Mutating a minibinder against a DUF4411 family protein

The target is a bacterial DUF4411 family protein, or possibly one domain of it.

Target sequence: MYLLDANTYIQAKNLHYQMSFCPAYWHWLDEQFQAGQLASISSVYHELTVQNDELTEWVKMRKAHFLPVSSEDIQDQFGSVAEYVSGLEDKKAEHIADFLGNADPWLVATACASGATVVTHEAPVPDNSSKVKIPNVCRAFDVPYITTYELLNTLDAQFVLGRSS

Starting binder: RLIRRFRYAGFELEIEVVAYGEGEDGRRYFIVRIIRFRDRDDDDDEEPDLFLKIYREVETKLSLEEVLEGAVDFVRRLARNLAKKLRRR

This is the structural model for those sequences.
């Protein structure tokens, strides 16, 4: 199972798979969700709904795509992620606070509890960076991560021009 | 709802726990954690507060008071770790 971060939805909408020229991508997400291959989490839902744009409308019709994070197992994993991140040397307190206040630690916690792979476009940063990024936290918790492009290849996505009948 | 306000490790901390609703096999609580850090930067003319807000939706059979005490323990650990970083500056 694959769990998408907020930025994969935002970049797809704004850049790579705009709904106006690639509706197939957004239908493909529905198909993969119904097949049990991908989802996201409620924390990501809340981040996406504050944008008040075309993506917000798409997301509101698909609340089922966004899994709850309320179970005790996920809550315990979040606690472990937060303790780890807040204990990191070389990270600035404001960057730690930004990370912990976002959906990202919940995404890592959910993936850790469920054995899922995180989907993110973020690149890892060097260990001496002041920033906290999803790939670096994923590695610390043995959570695999891939990009949207790797997801499309792994799930054999094929977008073709159809003929209307 | 329960609110706990306290100082710990140099921070002013506030925890709010609200009973949101009950499922058939559990309870739901919203926990709003507000951690105010004393972010004093000698290179800055202002003393901005470090604001951290964590929303947790917890499904549990624990009582509201038990959820609050667990949240207090969690926030104390977080505050201790962050306080170490600020004292090294």
């Amino acid at each position: 199972m694959y769990l998408l971060d907020a930025n994969t939805y935002i970049q797809a909408k704004n850049l790579h798979y705009q709904m106006s020229f690639c509706p197939a991508y957004w239908h493909w997400l529905d198909e993969q969700f119904q097949a049990g291959q991908l989802a996201s989490i409620s924390s990501v839902y809340h981040e996406l709904t504050v944008q008040n744009d075309e993506l917000t409308e798409w997301v509101k019709m698909r609340k089922a795509h966004f899994l709850p994070v309320s179970s005790e197992d996920i809550q315990d994993q979040f606690g472990s992620v937060a303790e780890y991140v807040s204990g990191l040397e070389d990270k600035k307190a404001e960057h730690i606070a930004d990370f912990l206040g976002n959906a990202d630690p919940w995404l890592v916690a959910t993936a850790c509890a469920s054995g899922a792979t995180v989907v993110t476009h973020e690149a890892p940063v060097p260990d001496n960076s002041s920033k906290v990024k999803i790939p670096n936290v994923c590695r610390a918790f043995d959570v695999p991560y891939i990009t949207t492009y790797e997801l499309l290849n792994t799930l054999d996505a094929q977008f073709v021009l159809g003929r209307s009948s | 709802r329960l609110i706990r306000r306290f100082r710990y490790a140099g921070f002013e901390l506030e925890i709010e726990v609200v009973a949101y609703g009950e499922g058939e096999d559990g309870r739901r609580y919203f926990i709003v954690r507000i951690i105010r850090f004393r972010d004093r930067d000698d290179d800055d003319d202002e003393e901005p507060d470090l604001f951290l807000k964590i929303y947790r939706e917890v499904e549990t059979k624990l009582s509201l008071e038990e959820v609050l005490e667990g949240a207090v323990d969690f926030v104390r650990r977080l505050a201790r770790n962050l306080a170490k970083k600020l004292r090294r500056r």

All structures and outcomes here are computed; none is measured in an experiment.

The 89-residue binder meets the target with its fourth strand and its helix. On the strand, L50, L52 and I54 cover target A93, E94, A97, L100 and F78, while R56, E57, E59 and T60 hydrogen-bond to target Q75, S70 and E72. The helix, from F74 to L86, lies against the target's F78 to L100 region. Mutations are always in the binder, and each mutant is built from the incumbent, the best design so far.

1. Q: Helix residue L78 touches target L100, and N81 hydrogen-bonds to target S86. Is it true that L78->F with N81->S would leave predicted binding unaffected?

A: No, it drops sharply. F78 adds contact with target A82 and E83, but S81 lacks the hydrogen bond. On the strand, E57 gains bonds to target S42 and V69 while E59 and T60 lose theirs. The bulky ring may be disturbing the fit.

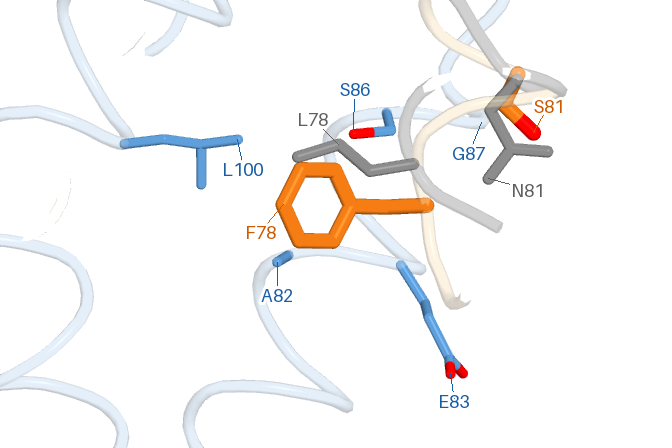
L78->F and N81->S beside target A82, E83, S86 and L100, with old side chains gray, new ones orange and target residues blue. Only one of the repeated predictions is pictured each time, with dashes for its possible hydrogen bonds; a bond that most other predictions lack is treated as absent in the text.

2. Q: L52 rests on target A97 and L100, the E57 backbone bonds to target Q75, and L78 meets target L100. Would a mutant with L52->N, E57->R and L78->F be expected to bind better or worse than the incumbent?

A: Far worse, with no reliable placement on the target. Polar asparagine probably suits the nonpolar patch poorly, though any of these mutations could contribute.

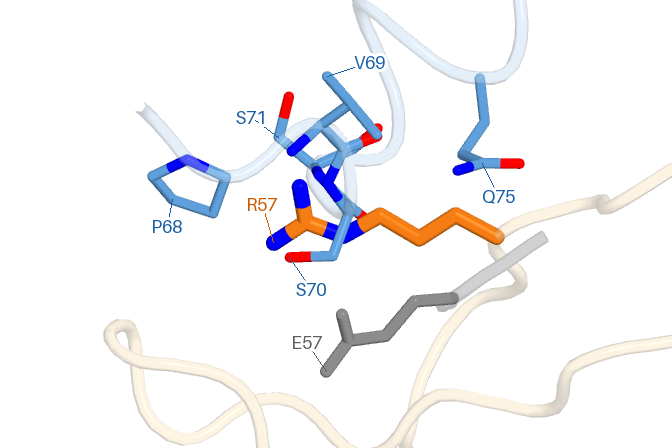
E57->R, overlaid on the incumbent's pose, near target V69, S70 and Q75.

3. Q: Strand residue R56 lies against target W106, and both it and the E57 backbone hydrogen-bond to target Q75. Assuming R56->L with E57->D were built, would it beat the incumbent?

A: Probably not; it is predicted to fall far short. D57 keeps the backbone bond, but L56 touches target F78 instead of W106. The binder shifts, losing its bonds to target S70 and E72 and its L78 contact, which may explain the drop.

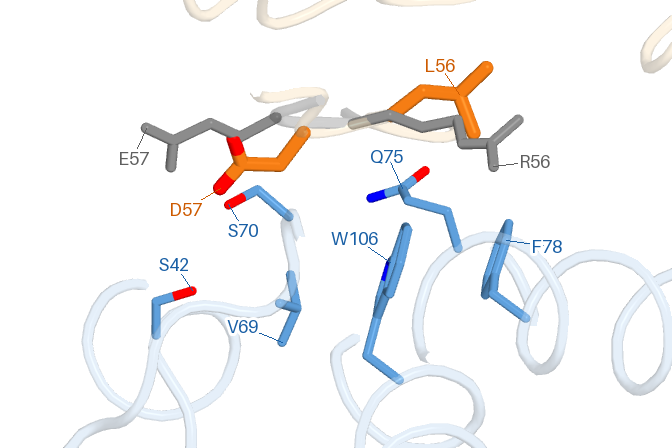
R56->L and E57->D near target S70, Q75, F78 and W106.

4. Q: R56 meets target Q75 and W106, while helix residue K85 touches target I96 and bonds to the target L88 backbone. Is it true that R56->V with K85->Y would leave predicted binding unaffected?

A: No, it falls steeply. V56 still reaches target W106 and Y85 covers target A93 and I96, but neither keeps its hydrogen bond. E57 gains a bond to target S42, while T60 loses target E72 and L82 loses target I96. Tyrosine may crowd its helix neighbour.

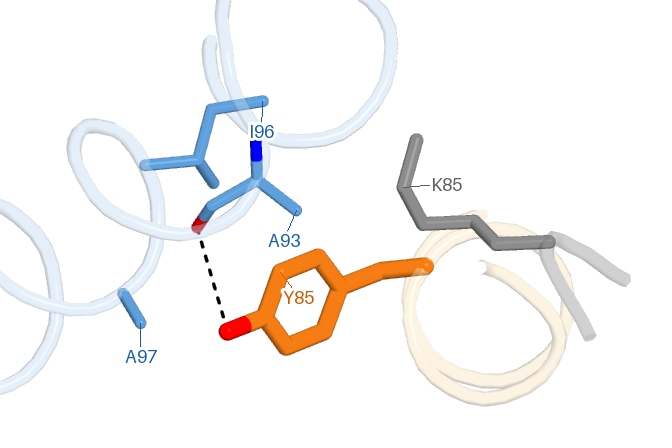
K85->Y beside target A93, I96 and A97, with the old binder overlaid on the new pose.

5. Q: R56 meets target Q75 and W106; on the helix, F74 covers target F78 and A82, N81 bonds to target S86, and L82 touches target I96. Would R56->Q, F74->A, N81->V and L82->K together give better or worse predicted binding?

A: Much worse, and no dependable pose emerges. Removing a ring and putting charge against a hydrophobic residue plausibly spoil the helix face.

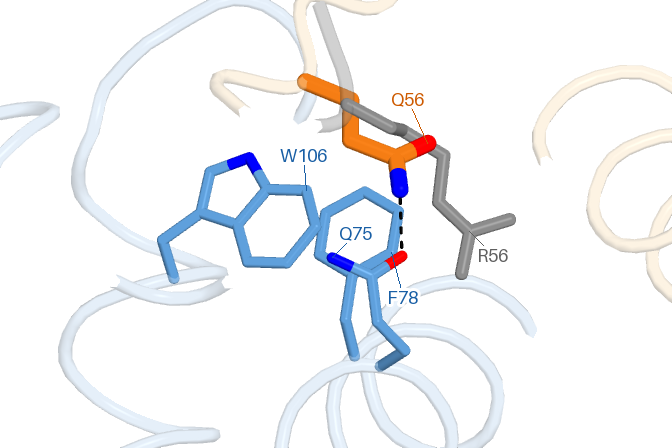
R56->Q near target Q75, F78 and W106.

6. Q: R56 contacts target Q75 and W106, and R89, at the binder's tail, grazes target K92 and A93. Assuming R56->E with R89->Q were built, would it beat the incumbent?

A: Most likely, yes: predicted binding improves, and this becomes the incumbent. E56 stays against target W106, and Q89 brushes target K92, A93 and E94. The bonds from positions 56 and 57 to target Q75 disappear, so the contacts do not explain the gain. Less positive charge near target K92 might help.

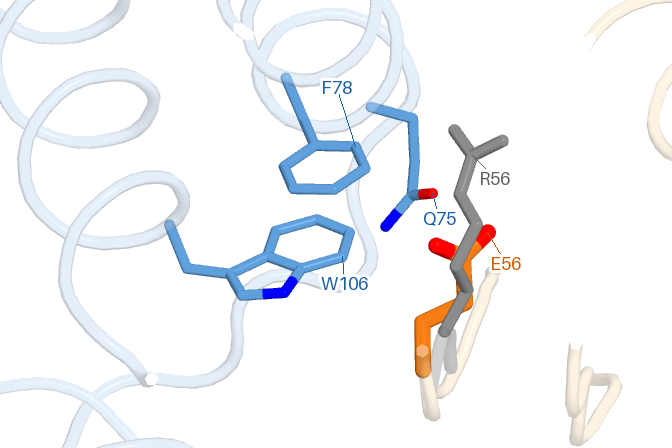
R56->E near target Q75, F78 and W106.

7. Q: On the strand, K53 skims target G101 and E57 skims target V69, S70 and Q75; helix residue L82 sits on target A93 and I96. Is it true that K53->R, E57->D and L82->P would leave predicted binding unaffected?

A: No, it drops heavily, leaving the binder's position uncertain. Proline is the likeliest cause, since it cannot donate the backbone hydrogen bond a helix needs.

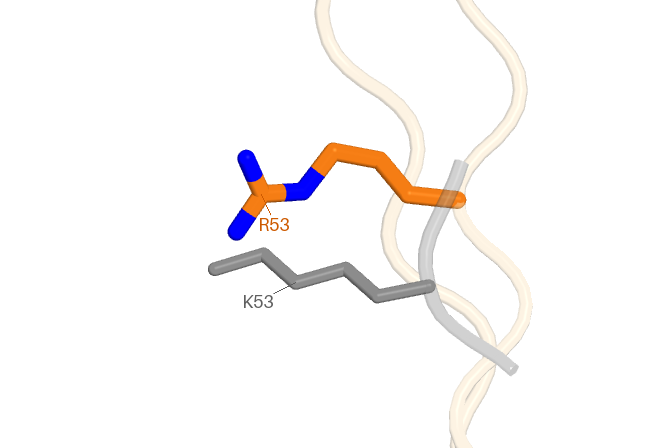
K53->R overlaid on the incumbent's pose, with no target residue close enough to draw.

8. Q: E56 touches target W106, V58 target Q75, and L78 target L100. K85 meets target A93, I96 and the L88 backbone. Would E56->Q, V58->I, L78->I and K85->V together give better or worse predicted binding?

A: Better, and all are carried forward. Q56 and I58 keep the same partners, I78 moves to target A82 and S86, and V85 trades the hydrogen bond for contact with target E89. L82 leaves target A93, but N81 gains target G87 and a bond to the target E83 backbone, and R88 settles against target E89. Compact branched side chains may seat the helix more snugly, though no mutation is tested alone.

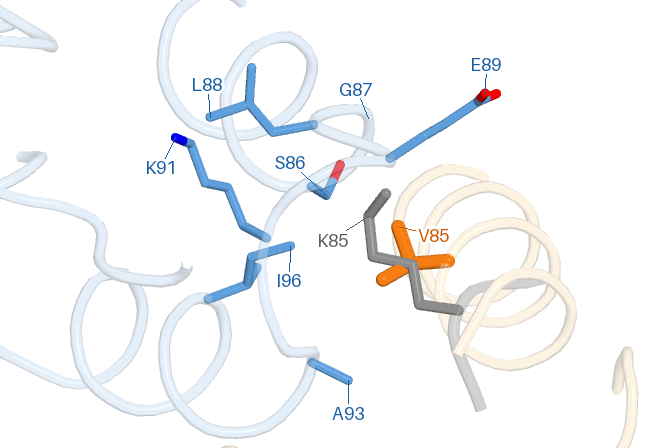
K85->V among target L88, E89, A93 and I96.

9. Q: L52 covers target A97 and L100, E57 grazes target V69 and S70, I58 touches target Q75, and helix residue R88 forms a salt bridge with target E89. Assuming L52->F, E57->L, I58->A and R88->M were combined, would the mutant beat the incumbent?

A: Probably not; it is predicted to be far weaker and finds no convincing pose. Methionine cannot form the salt bridge, and phenylalanine may be too large for the leucine's place.

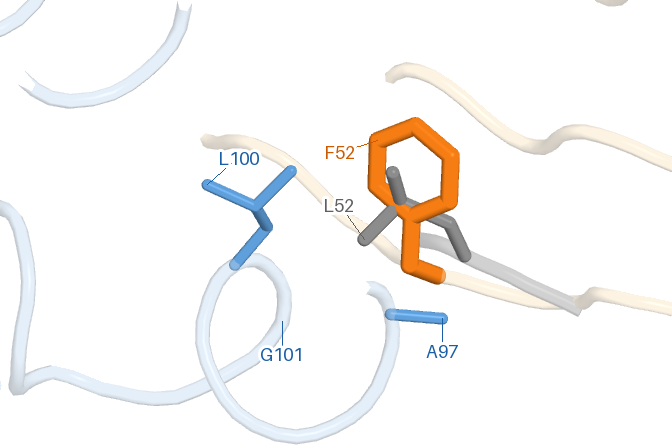
L52->F near target A97, L100 and G101.

10. Q: E57 lightly touches target V69 and S70, while N81 lies against target G87 and bonds to target S86 and the E83 backbone. Is it true that E57->R with N81->R would leave predicted binding unaffected?

A: No, it plunges, and the complex cannot be placed with confidence. Long arginine probably cannot reproduce asparagine's close-range bonds, although the charge reversal at 57 may also matter.

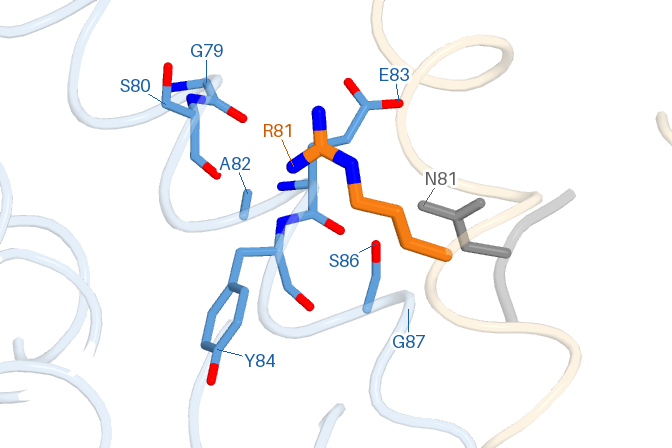
N81->R, overlaid on the incumbent's pose, near target E83, S86 and G87.

11. Q: L50 covers target A93, E94 and A97, E59 pairs backbone to backbone with target S70, and L82 meets target I96. Would L50->Q, E59->D and L82->I together give better or worse predicted binding?

A: Far worse. Q50 has no lasting target contact, D59 only grazes target S70, and I82 only grazes target S86. F74 picks up target G79, apparently too little to offset the loosening of both strand and helix.

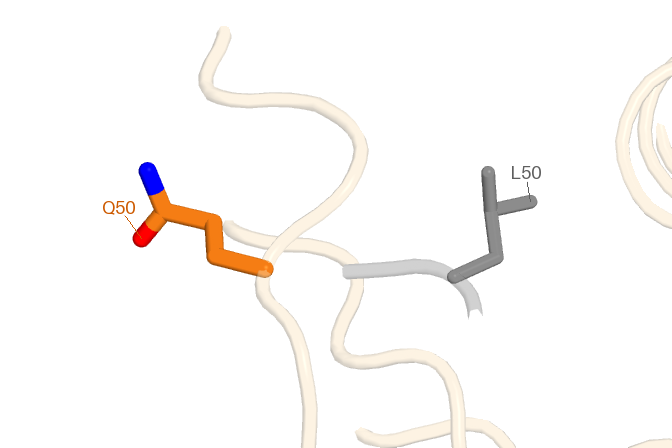
L50->Q with the old binder overlaid on the new pose and no target residue close enough to draw.

12. Q: E59 bonds to the target S70 backbone, I78 touches target A82 and S86, L82 touches target I96, and R88 pairs with target E89. Assuming E59->D, I78->Y, L82->Q and R88->Y were combined, would the mutant beat the incumbent?

A: Probably not; predicted binding falls far short, with no trustworthy pose. A ring at 78, a polar residue at 82 and the missing charge at 88 are all plausible causes.

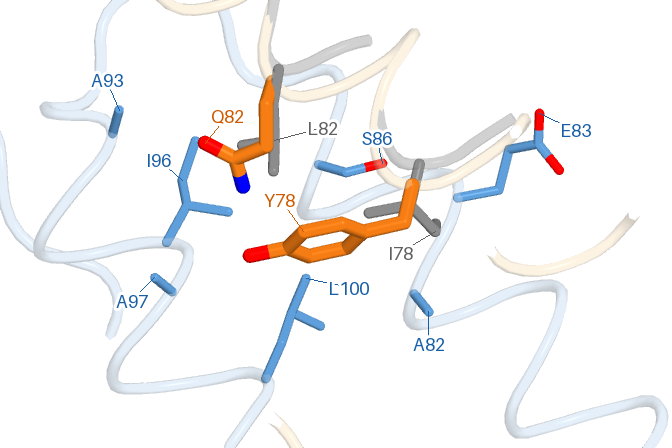
I78->Y and L82->Q, overlaid on the incumbent's pose, near target A82, S86, I96 and L100.

13. Q: E57 brushes target V69 and S70, E59 bonds to the target S70 backbone, R88 pairs with target E89, and Q89 rests on target K92. Is it true that E57->N, E59->S, R88->P and Q89->F would leave predicted binding unaffected?

A: No, it declines greatly, and no clear docking arrangement remains. Proline removes the salt bridge and may fray the helix end; the strand mutations could also contribute.

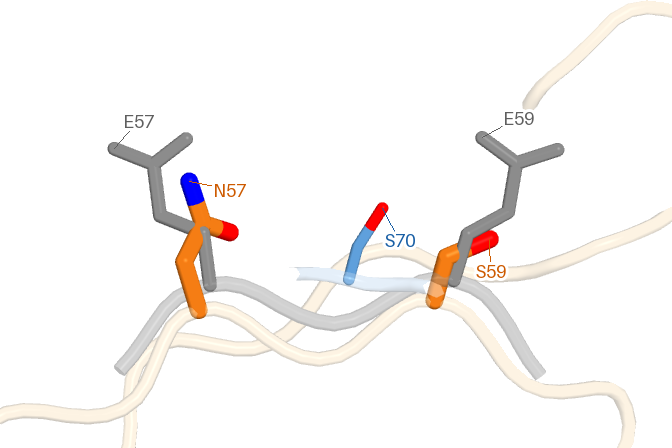
E57->N and E59->S near target S70.

14. Q: Strand residue I54 touches target F78, N81 bonds to target E83 and S86, and L82 meets target I96. Would I54->M, N81->G and L82->A together give better or worse predicted binding?

A: Much worse, without a credible pose. Glycine and alanine likely strip the helix of both polar and hydrophobic grip, and glycine also tends to destabilize helices.

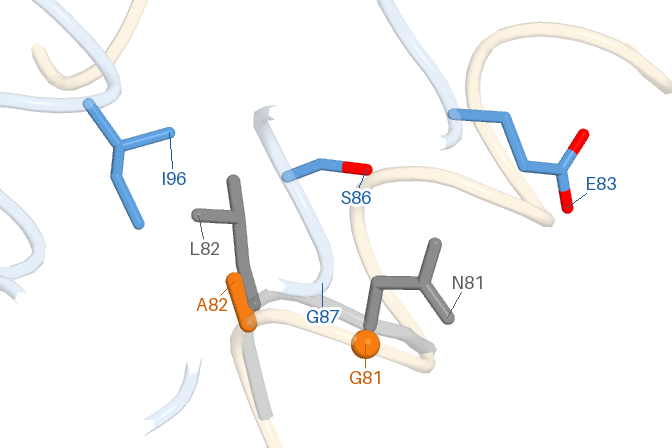
N81->G and L82->A, overlaid on the incumbent's pose, near target E83, S86, G87 and I96.

15. Q: R33 on the third strand and D49 on the fourth have no stable target contact, and Y55 skims target W106. Assuming R33->T, D49->R and Y55->N were combined, would the mutant beat the incumbent?

A: Most likely, yes: it is predicted to bind better and becomes the incumbent. R49 forms a salt bridge with target E94, while T33 stays clear and N55 still skims target W106. F74 gains target G79 and L82 gains target S86, though L50 loses target A97. The new charge pair is an appealing explanation, but it is not isolated.

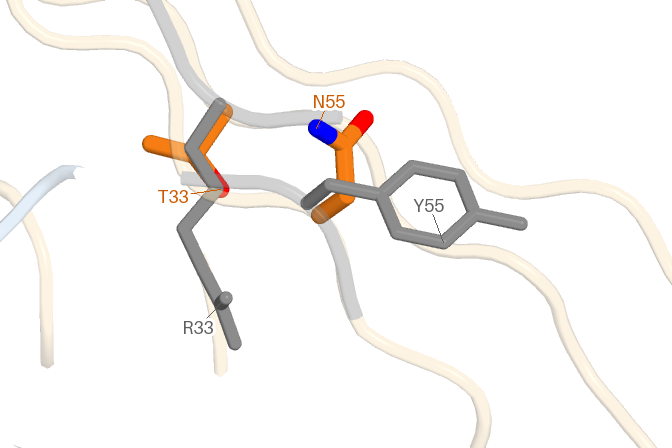
Y55->N and R33->T, with no target residue close enough to draw.

16. Q: Helix residue R77 forms a salt bridge with target E83, and K84 grazes target E89. Is it true that R77->Y with K84->E would leave predicted binding unaffected?

A: No, it drops. Y77 touches target E83 without the charge pairing, and E84 makes no steady contact. L82 also loses target S86, and V85 loses target E89. This acidic stretch of the target probably prefers positive partners.

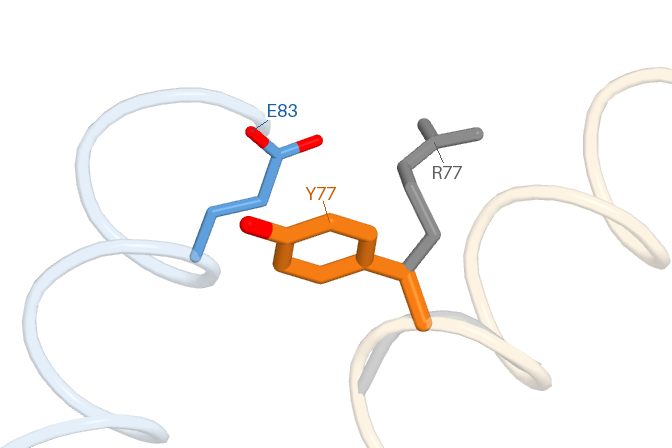
R77->Y beside target E83.

The best design overall is mutant 15, predicted to bind far better than the start, with a confidently modelled interface. It carries R33->T, D49->R, Y55->N, R56->Q, V58->I, L78->I, K85->V and R89->Q.

Final binder: RLIRRFRYAGFELEIEVVAYGEGEDGRRYFIVTIIRFRDRDDDDDEEPRLFLKINQEIETKLSLEEVLEGAVDFVRRIARNLAKVLRRQ

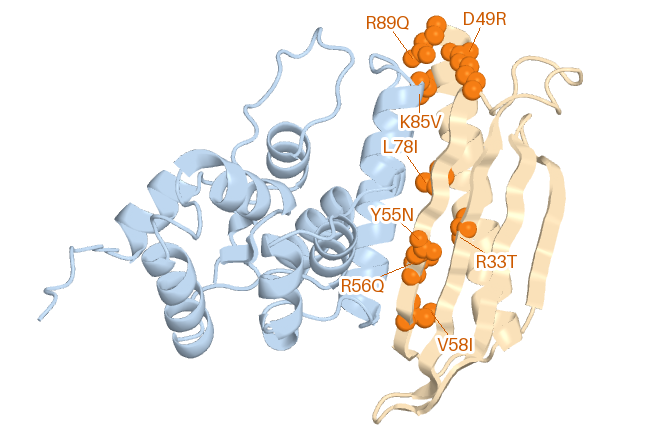
The whole final complex, with the target pale blue, the binder pale orange and side chains that differ from the start as orange spheres.

What does this target want? Since every mutant combines mutations, preferences at single positions are inferences. The predictions favor a hydrophobic centre: binder L50, L52 and I54 over target A93, A97, L100 and F78, with F74, I78, L82, V85 and L86 along target F78, A82, S86, A93 and I96.

Around that centre, they favor arginines at binder 49, 77 and 88, facing target E94, E83 and E89. They also favor neutral polar side chains at 81, 56 and 89: N81 bonds to target S86 and the E83 backbone, Q56 bonds to target Q75 beside W106, and Q89 bonds to the target K91 backbone. Binder E59 and T60 hold the strand's end at target S70 and E72.

The predictions disfavor rings at binder 78 and 85, polar replacements for L50 or L52, and proline in the helix. Binder E57, E59, N81 and L82 are best kept, as every mutant altering any of them is predicted to bind far worse.